# Substitutions in an antibody Fv modelled against a Dyella antitoxin-like protein

The starting design is an antibody Fv set against a largely helical surface of an antitoxin Xre/MbcA/ParS-like toxin-binding domain-containing protein from Dyella. All structures and outcomes here are computational predictions, not laboratory measurements.

Target: MSQGIFRRIFQLAEQLEPNRTAVWDWLLHTHIDGFDGHTALEMVFADQGEQVVDMLEAALHDEDDKVLLGPSLSAPRRH

Starting design: VH: EVQLQQSGAELVRPGALVKLSCKASGFTFSDYIIHWVKQRPEQGLELIGWILPKFDKAIYDPKFQDKASITADTSSNTAYLQLSSLTSEDTAVYYCARLETPIGLYWGQGTTLTVSS VL: DIKMTQSPSSMSASLGESVTITCKASRDIGWGLSWYQQKPWKSPKTLIYYDDELADGVPSRFSGSGSGQDYSLTISSLESDDTATYYCLQIYGPPWTFGSGTKLELK

The two are predicted to dock like this:
């Protein structure tokens, strides 16, 4: 399992959300429906981190695909 | 209370193999990343790797990929660091550490490993 | 990998003085820096999260600052109990990397 996959995921997620605390919170705690309720971190540890990369790349190119990331990364911060 | 209780000091000969343990309590062990860190006085702190116990799957720093094996046993809430082909360069204090919220580390007490002929 | 350059490697200071320890990252790490204190024969202990947020139980005489590539830990009103080695850690992304440490002695 490559350490580079985490770096790639962080780099992509930061382009969607510049607040790194929110990126870490999303990575660790947000359950994603497209991954059977797994978090992005769980996907990486299950050797499926490339699926997280693919989802983030899609979200960067299409606003409609941002909904696939879940509420904490795909939406503005709440007041 | 969060606790990481590490196994006791080890004195071993070069070429041997050692397995260090880190027993967790006070949190849901299977859900938290556990890191292993090496400390030598002249070299400072170096990350060995990290594991998510739920999958018993670890990610390693490239320097340690052929030296270390990190595993976890969720039935005993224990993470393990195995070091092989020991040399004097492996003489160090080894820490386990849990990722805290917010981002940071909660450290175990450390295990001293001495590799001596 | 992101290299953390910590300075000075050691220093001495008197009770009641203030000291500043610096870390420089090899690239912009934003707000992803934490600071740790390690007293002799003890495990490291978190002082600062996210550049400037104090961990529970850490006195306010410890403060963190910085952004981008340049970060500082300041310890004011030094006490003898502050004799320790101080480390920075970048948590921008894996692999996480530590500074080389700063050994502080009270004269």
């Amino acid at each position: 399992m490559s350490q580079g996959i985490f770096r790639r995921i962080f780099q992509l997620a930061e382009q969607l959300e510049p607040n790194r605390t929110a990126v870490w919170d999303w990575l660790l705690h947000t359950h994603i429906d497209g991954f059977d309720g797994h978090t992005a971190l769980e996907m990486v540890f299950a050797d499926q981190g490339e699926q997280v990369v693919d989802m983030l790349e899609a979200a960067l190119h299409d606003e409609d695909d941002k909904v696939l990331l879940g509420p904490s990364l795909s939406a503005p911060r709440r007041h | 209370e969060v606790q990481l209780q590490q196994s006791g000091a080890e004195l071993v000969r070069p070429g041997a193999l050692v397995k260090l343990s880190c027993k967790a309590s006070g949190f849901t062990f299977s859900d938290y990343i556990i890191h292993w860190v090496k400390q030598r006085p002249e070299q400072g702190l170096e990350l060995i790797g990290w594991i998510l116990p739920k999958f018993d799957k670890a990610i390693y720093d490239p320097k340690f990929q052929d030296k270390a094996s990190i595993t976890a046993d969720t039935s005993s809430n224990t993470a393990y660091l195995q070091l092989s082909s020991l040399t004097s360069e492996d003489t160090a204090v080894y820490y386990c550490a849990r990722l805290e919220t917010p981002i940071g580390l909660y450290w175990g007490q450390g295990t001293t490993l001495t590799v001596s002929s | 990998d992101i290299k953390m350059t910590q300075s000075p490697s050691s220093m001495s200071a008197s009770l009641g003085e203030s000291v500043t320890i610096t870390c420089k990252a090899s690239r912009d790490i934003g707000w992803g820096l934490s600071w740790y204190q390690q007293k002799p024969w003890k495990s490291p202990k978190t002082l600062i999260y996210y550049d400037d947020e104090l961990a529970d139980g850490v006195p306010s005489r410890f403060s963190g600052s910085g952004s981008g590539q340049d970060y500082s830990l300041t310890i004011s009103s030094l006490e003898s109990d502050d004799t320790a080695t101080y480390y920075c850690l970048q948590i921008y992304g894996p692999p996480w990397t530590f500074g080389s440490g700063t050994k502080l002695e009270l004269k």

Numbering is sequential along each chain. Binder residues carry VH or VL, and residues without a prefix belong to the target.

CDR-H2 covers Phe6, Glu42 and Phe45, with salt bridges from VH Lys54 to Glu42 and VH Lys57 to Asp47. CDR-H3 reaches Trp24 and Leu28, while the VL loops lie along Phe10, Glu14, Arg20, Thr21 and Trp24. Each candidate is compared with its parent, the best design up to that point.

## VH L52M, VL Y50H and VL G93F

VH Leu52 (CDR-H2) packs against Glu42 and Phe45, VL Tyr50 (CDR-L2) rests on Thr21, and VL Gly93 (CDR-L3) grazes Phe10. With these substitutions, the binder likely ranks alongside the parent, which is retained.

VH Met52 adds Leu41, VL His50 hydrogen-bonds to Thr21 and VL Phe93 meets Arg7, while VH Ile59 loses Gln3. The added contacts bring no evident net benefit.

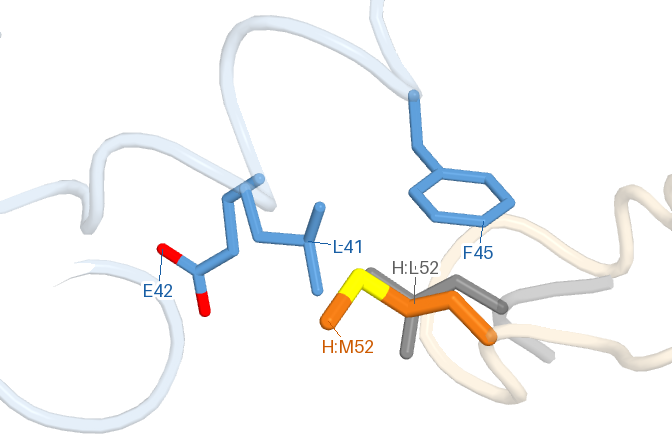
VH L52M beside Leu41, Glu42 and Phe45, with the old side chain gray, the new one orange and target residues blue. Dashes in these pictures mark polar contacts in a single prediction; some don't hold up in repeat predictions, and the text doesn't count them.

## VL D28G and VL I91V

VL Asp28 (CDR-L1) has no stable contact, and VL Ile91 (CDR-L3) hydrogen-bonds to Trp24 through its backbone. The predicted effect on binding is neutral, so the parent stays.

The candidate's pose is uncertain, but a backbone bond need not depend on the methylene group that valine lacks.

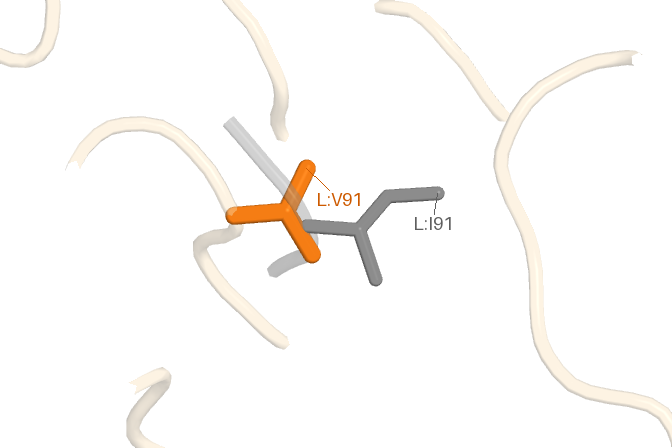
VL I91V, with no target residue near enough to draw.

## VH L99V

VH Leu99 (CDR-H3) packs against Leu28. The substitution is classed as neutral for predicted affinity and is not kept.

The shorter valine only brushes Leu28, suggesting that close packing here matters little in this parent.

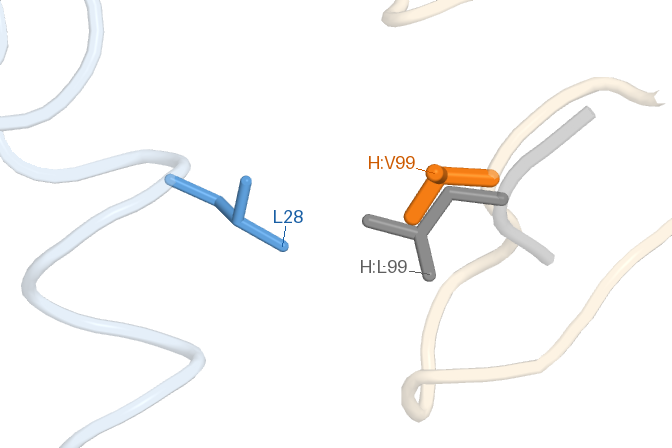
VH L99V beside Leu28.

## VH I51L

VH Ile51 (CDR-H2) makes marginal contact with Phe45. One would expect this candidate to bind about as tightly as the parent, which remains in place.

No reliable pose emerges, though exchanging isomers at a peripheral position plausibly changes little.

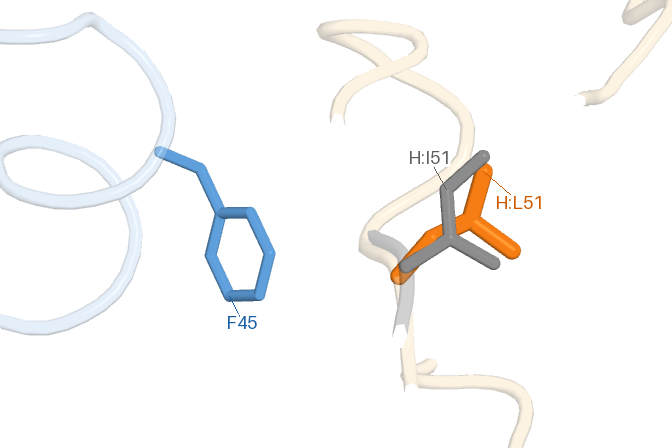
VH I51L near Phe45.

## VL G32Q

VL Gly32 (CDR-L1) makes no lasting contact. With glutamine here, the binder is predicted to rank above the parent, and the candidate replaces it.

VL Gln32 packs against Arg20 and hydrogen-bonds to Thr21. VL Tyr92 gains a hydrogen bond to Arg20 and VH Thr101 reaches His29, although VL Trp31 leaves Arg20. A neutral polar side chain probably helps by reaching polar partners that glycine cannot.

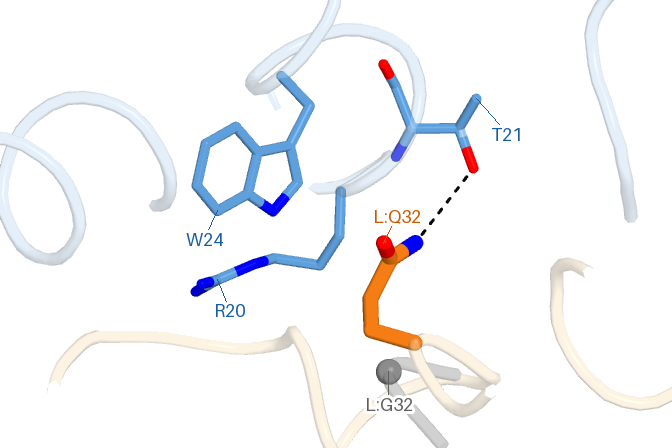
VL G32Q with Arg20, Thr21 and Trp24.

## VH W50F, VH I51Y and VH L99P

VH Trp50 (CDR-H2) lies against Phe6 and Phe45, VH Ile51 grazes Phe45, and VH Leu99 contacts Leu28. The computed effect on binding is a large reduction, and the candidate is discarded.

Its placement is unresolved. A smaller ring may cover the phenylalanines poorly, tyrosine may crowd CDR-H2, or proline may distort CDR-H3.

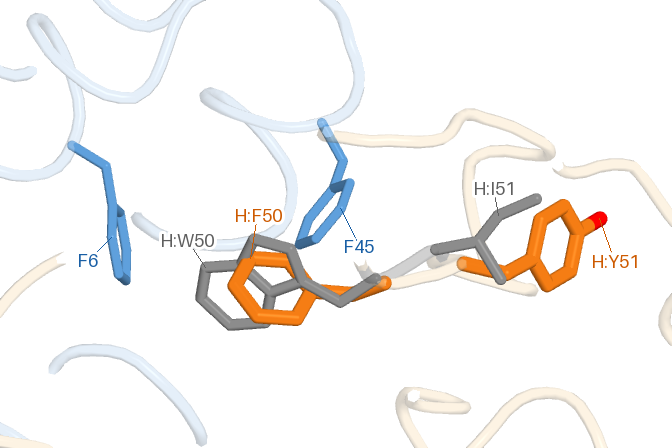
VH W50F and VH I51Y overlaid on the parent's pose, with Phe6 and Phe45.

## VH K57T and VL W31H

VH Lys57 (CDR-H2) touches Met1 and pairs with Asp47, while VL Trp31 (CDR-L1) now contacts the C-terminal His79. The pair is predicted to be affinity-reducing and is dropped.

No dependable pose is obtained. Losing either the positive charge or the broad indole surface could be responsible.

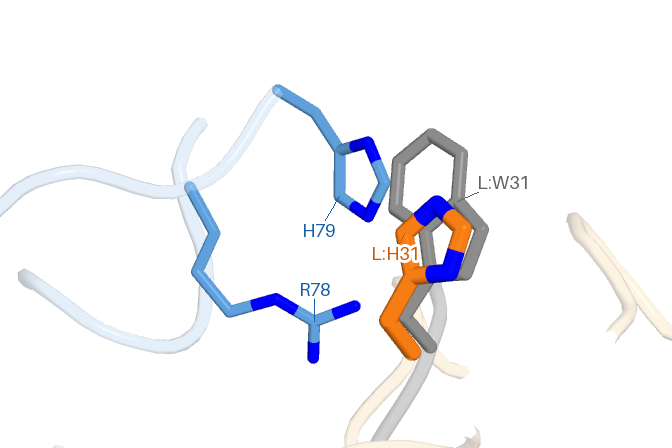
VL W31H overlaid on the parent's pose, near Arg78 and His79.

## VL I91V and VL P94E

VL Ile91 holds its backbone bond to Trp24, and VL Pro94 (CDR-L3) sits against Gln3, Phe6 and Phe10. One would expect this candidate to bind far more weakly than the parent, which is kept.

The new contacts are uncertain. VL I91V was tolerated in an earlier combination, so suspicion falls on glutamate, which would put a charge against aromatic rings and remove proline's constraint on the loop.

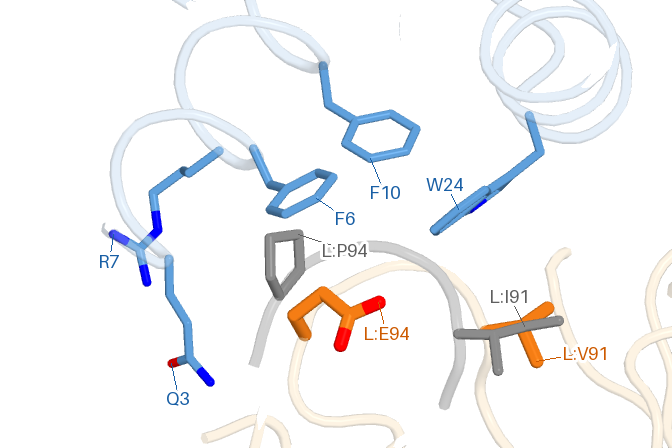
VL P94E and VL I91V with Gln3, Phe6, Arg7, Phe10 and Trp24.

## VH L99V, VH I103Q and VL Y92N

In CDR-H3, VH Leu99 contacts Leu28 and VH Ile103 contacts Trp24. VL Tyr92 (CDR-L3) hydrogen-bonds to Glu14 and Arg20. With these substitutions, the binder likely ranks below the parent and is set aside.

The candidate cannot be placed reliably. VH L99V alone was neutral earlier, so the cost may come from a polar amide beside Trp24 or from asparagine's shorter reach.

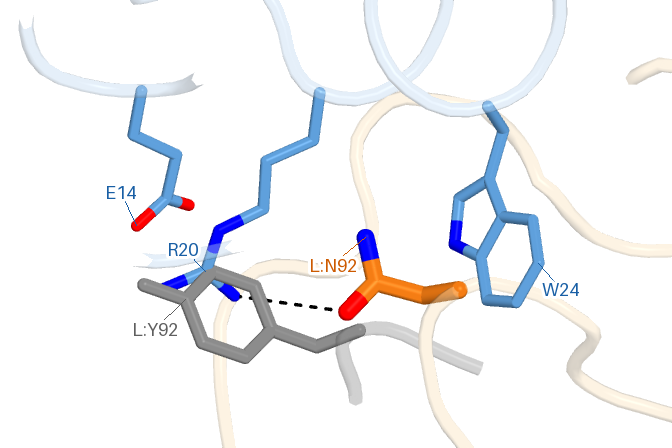
VL Y92N with Glu14, Arg20 and Trp24.

## VH I33A and VL Y50R

VH Ile33 (CDR-H1) packs against Leu41 and Phe45, and VL Tyr50 against Thr21. The predicted effect on binding is a sharp reduction, leaving the parent unchanged.

The pose is again uncertain. Alanine may leave a hydrophobic gap, and arginine may be repelled by basic residues such as Arg20.

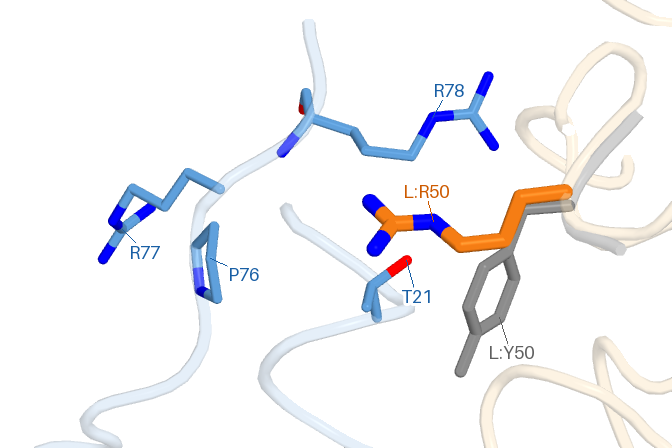
VL Y50R overlaid on the parent's pose, with Thr21, Pro76, Arg77 and Arg78.

## VH F55I and VH T101Y

VH Phe55 (CDR-H2) covers Glu42, Phe45 and Ala46, and VH Thr101 (CDR-H3) touches His29. The pair is predicted to be affinity-enhancing and is carried forward.

VH Ile55 retains Phe45 and Ala46, while VH Tyr101 spreads across Thr21, Trp24 and Leu28. VH Leu52 gains Leu41, VL Tyr50 hydrogen-bonds to Thr21, and VH Ile103 loses Trp24. Broader coverage by the tyrosine ring is a plausible explanation, although neither substitution is tested alone.

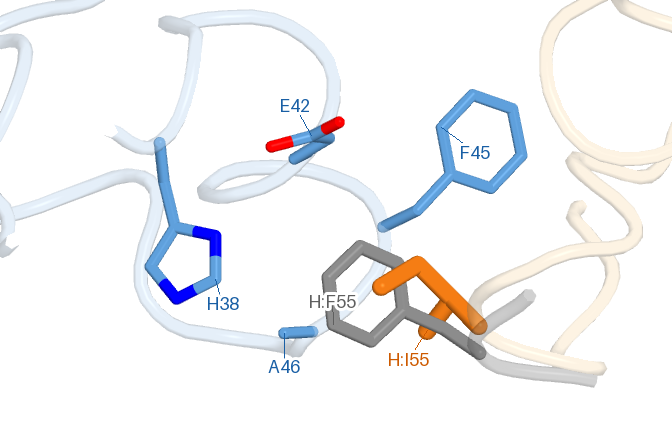
VH F55I with His38, Glu42, Phe45 and Ala46.

## VH I33P and VL Y92D

VH Ile33 contacts Leu41 and Phe45, and VL Tyr92 hydrogen-bonds to Glu14 and Arg20. One would expect this candidate to bind more tightly than the parent, and it becomes the new parent.

The pose shifts. VH Pro33 packs against Leu28 and Leu41, and VH Leu99 gains Trp24. VL Asp92 and VL Asp28 form salt bridges with Arg7, while VL Asp1 loses its own and VL Gln32 leaves Arg20. Charge pairing and nonpolar packing by proline may both contribute.

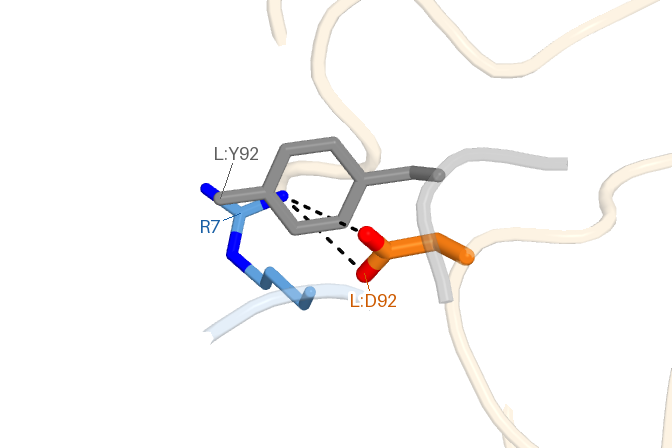
VL Y92D beside Arg7, with the previous binder overlaid on the new pose.

## VL Q32K, VL D92Y and VL P94S

VL Gln32 now contacts Phe10, VL Asp92 pairs with Arg7, and VL Pro94 touches Gln3. With these substitutions, the binder is predicted to rank far below the parent and is rejected.

No pose is well defined. Removing an acid and adding lysine probably disfavors the approach to Arg7, and serine may loosen CDR-L3.

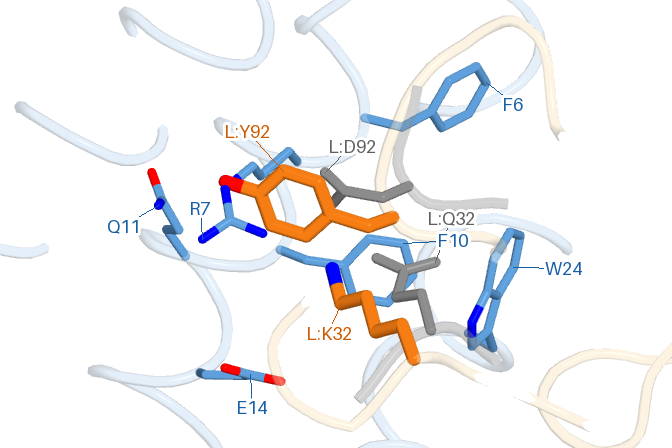
VL Q32K and VL D92Y overlaid on the parent's pose, with Phe6, Arg7, Phe10, Glu14 and Trp24.

## VH I55F, VH K57T and VL D92Y

VH Ile55 contacts Glu42, Phe45 and Ala46, VH Lys57 skims Phe45, and VL Asp92 pairs with Arg7. The modelled effect on binding is a large reduction, so the parent stands.

In a shifted pose, VH Phe55 keeps the same partners, VH Thr57 hydrogen-bonds to the Phe45 backbone, and VL Tyr92 returns to Arg20. Packing of VH Leu52 on Leu41 and VH Leu99 on Trp24 is lost. Both candidates carrying VL D92Y fare poorly, which suggests, without isolating it, that the Arg7 salt bridge matters.

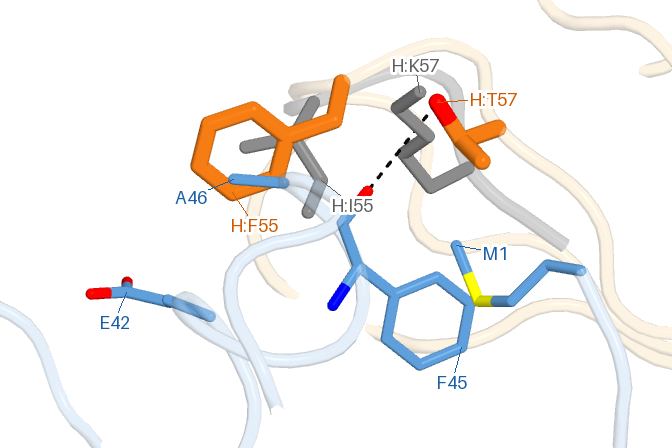
VH I55F and VH K57T with Met1, Glu42, Phe45 and Ala46, the previous binder overlaid on the new pose.

## VH I103A, VL I29V and VL I91M

VH Ile103 now lacks a stable contact, VL Ile29 (CDR-L1) grazes Arg7, and VL Ile91 grazes Trp24. The combination is predicted to be affinity-enhancing and is adopted.

VH Ala103 and VL Val29 make no persistent contact, and VL Met91 only brushes Phe10. Nearby, VL Trp31 gains Val23 and a backbone hydrogen bond to Arg20, while VL Asp28 loses its salt bridge. The substituted residues' own contacts do not explain the gain, which may reflect resettled loops.

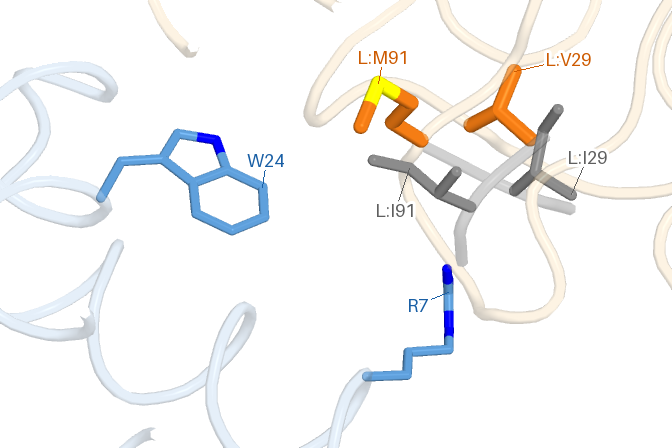
VL I91M and VL I29V with Arg7 and Trp24.

## Final design

The best design overall carries VH I33P, F55I, T101Y and I103A with VL I29V, G32Q, I91M and Y92D. Its predicted binding ranks far above the starting design's, and its interface is modelled with moderate confidence.

Final design: VH: EVQLQQSGAELVRPGALVKLSCKASGFTFSDYPIHWVKQRPEQGLELIGWILPKIDKAIYDPKFQDKASITADTSSNTAYLQLSSLTSEDTAVYYCARLEYPAGLYWGQGTTLTVSS VL: DIKMTQSPSSMSASLGESVTITCKASRDVGWQLSWYQQKPWKSPKTLIYYDDELADGVPSRFSGSGSGQDYSLTISSLESDDTATYYCLQMDGPPWTFGSGTKLELK

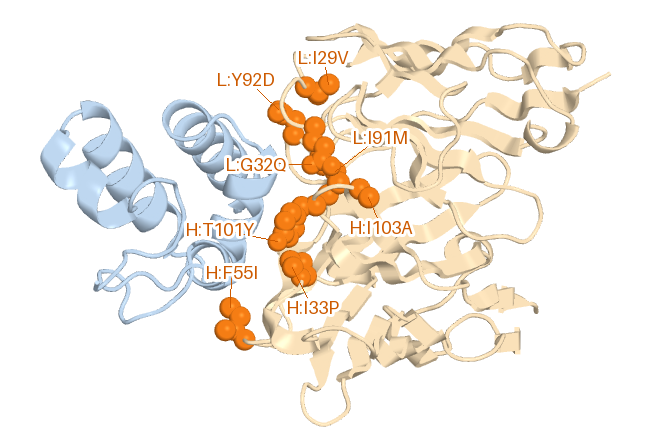
The final complex, with the target pale blue, the binder pale orange and side chains that differ from the start as orange spheres.

## What the predictions favor

The predictions favor nonpolar and aromatic coverage of Phe6, Trp24, Leu28, Leu41 and Phe45. VH Trp50, Leu52, Ile55 and Ile59 surround Phe45, VH Pro33 spans the leucines, and VH Leu99 and Tyr101 cover Trp24 and Leu28. VL Trp31 lies across Phe10, Val23 and Trp24, while VL Pro94 and Trp96 meet Phe6.

Around this core, they favor complementary charges: VL Asp92 for Arg7, VL Asp51 for Arg20 and VH Lys54 for Glu42. Hydrogen-bonding aromatics suit the polar rim, with VL Tyr50 at Thr21, VL Trp31 at Glu14, VH Tyr101 at Asp25 and VH Tyr32 at His29. Glutamine at VL 32 is the only gain isolated to one substitution, though its early contacts do not persist.

The predictions disfavor combinations that shrink VH Trp50 or VL Trp31, replace VL Pro94 with a polar residue, add positive charge at VL 32 or 50, or remove the acid at VL 92 once it engages Arg7. Each of these cautions rests on substitutions tested together with others.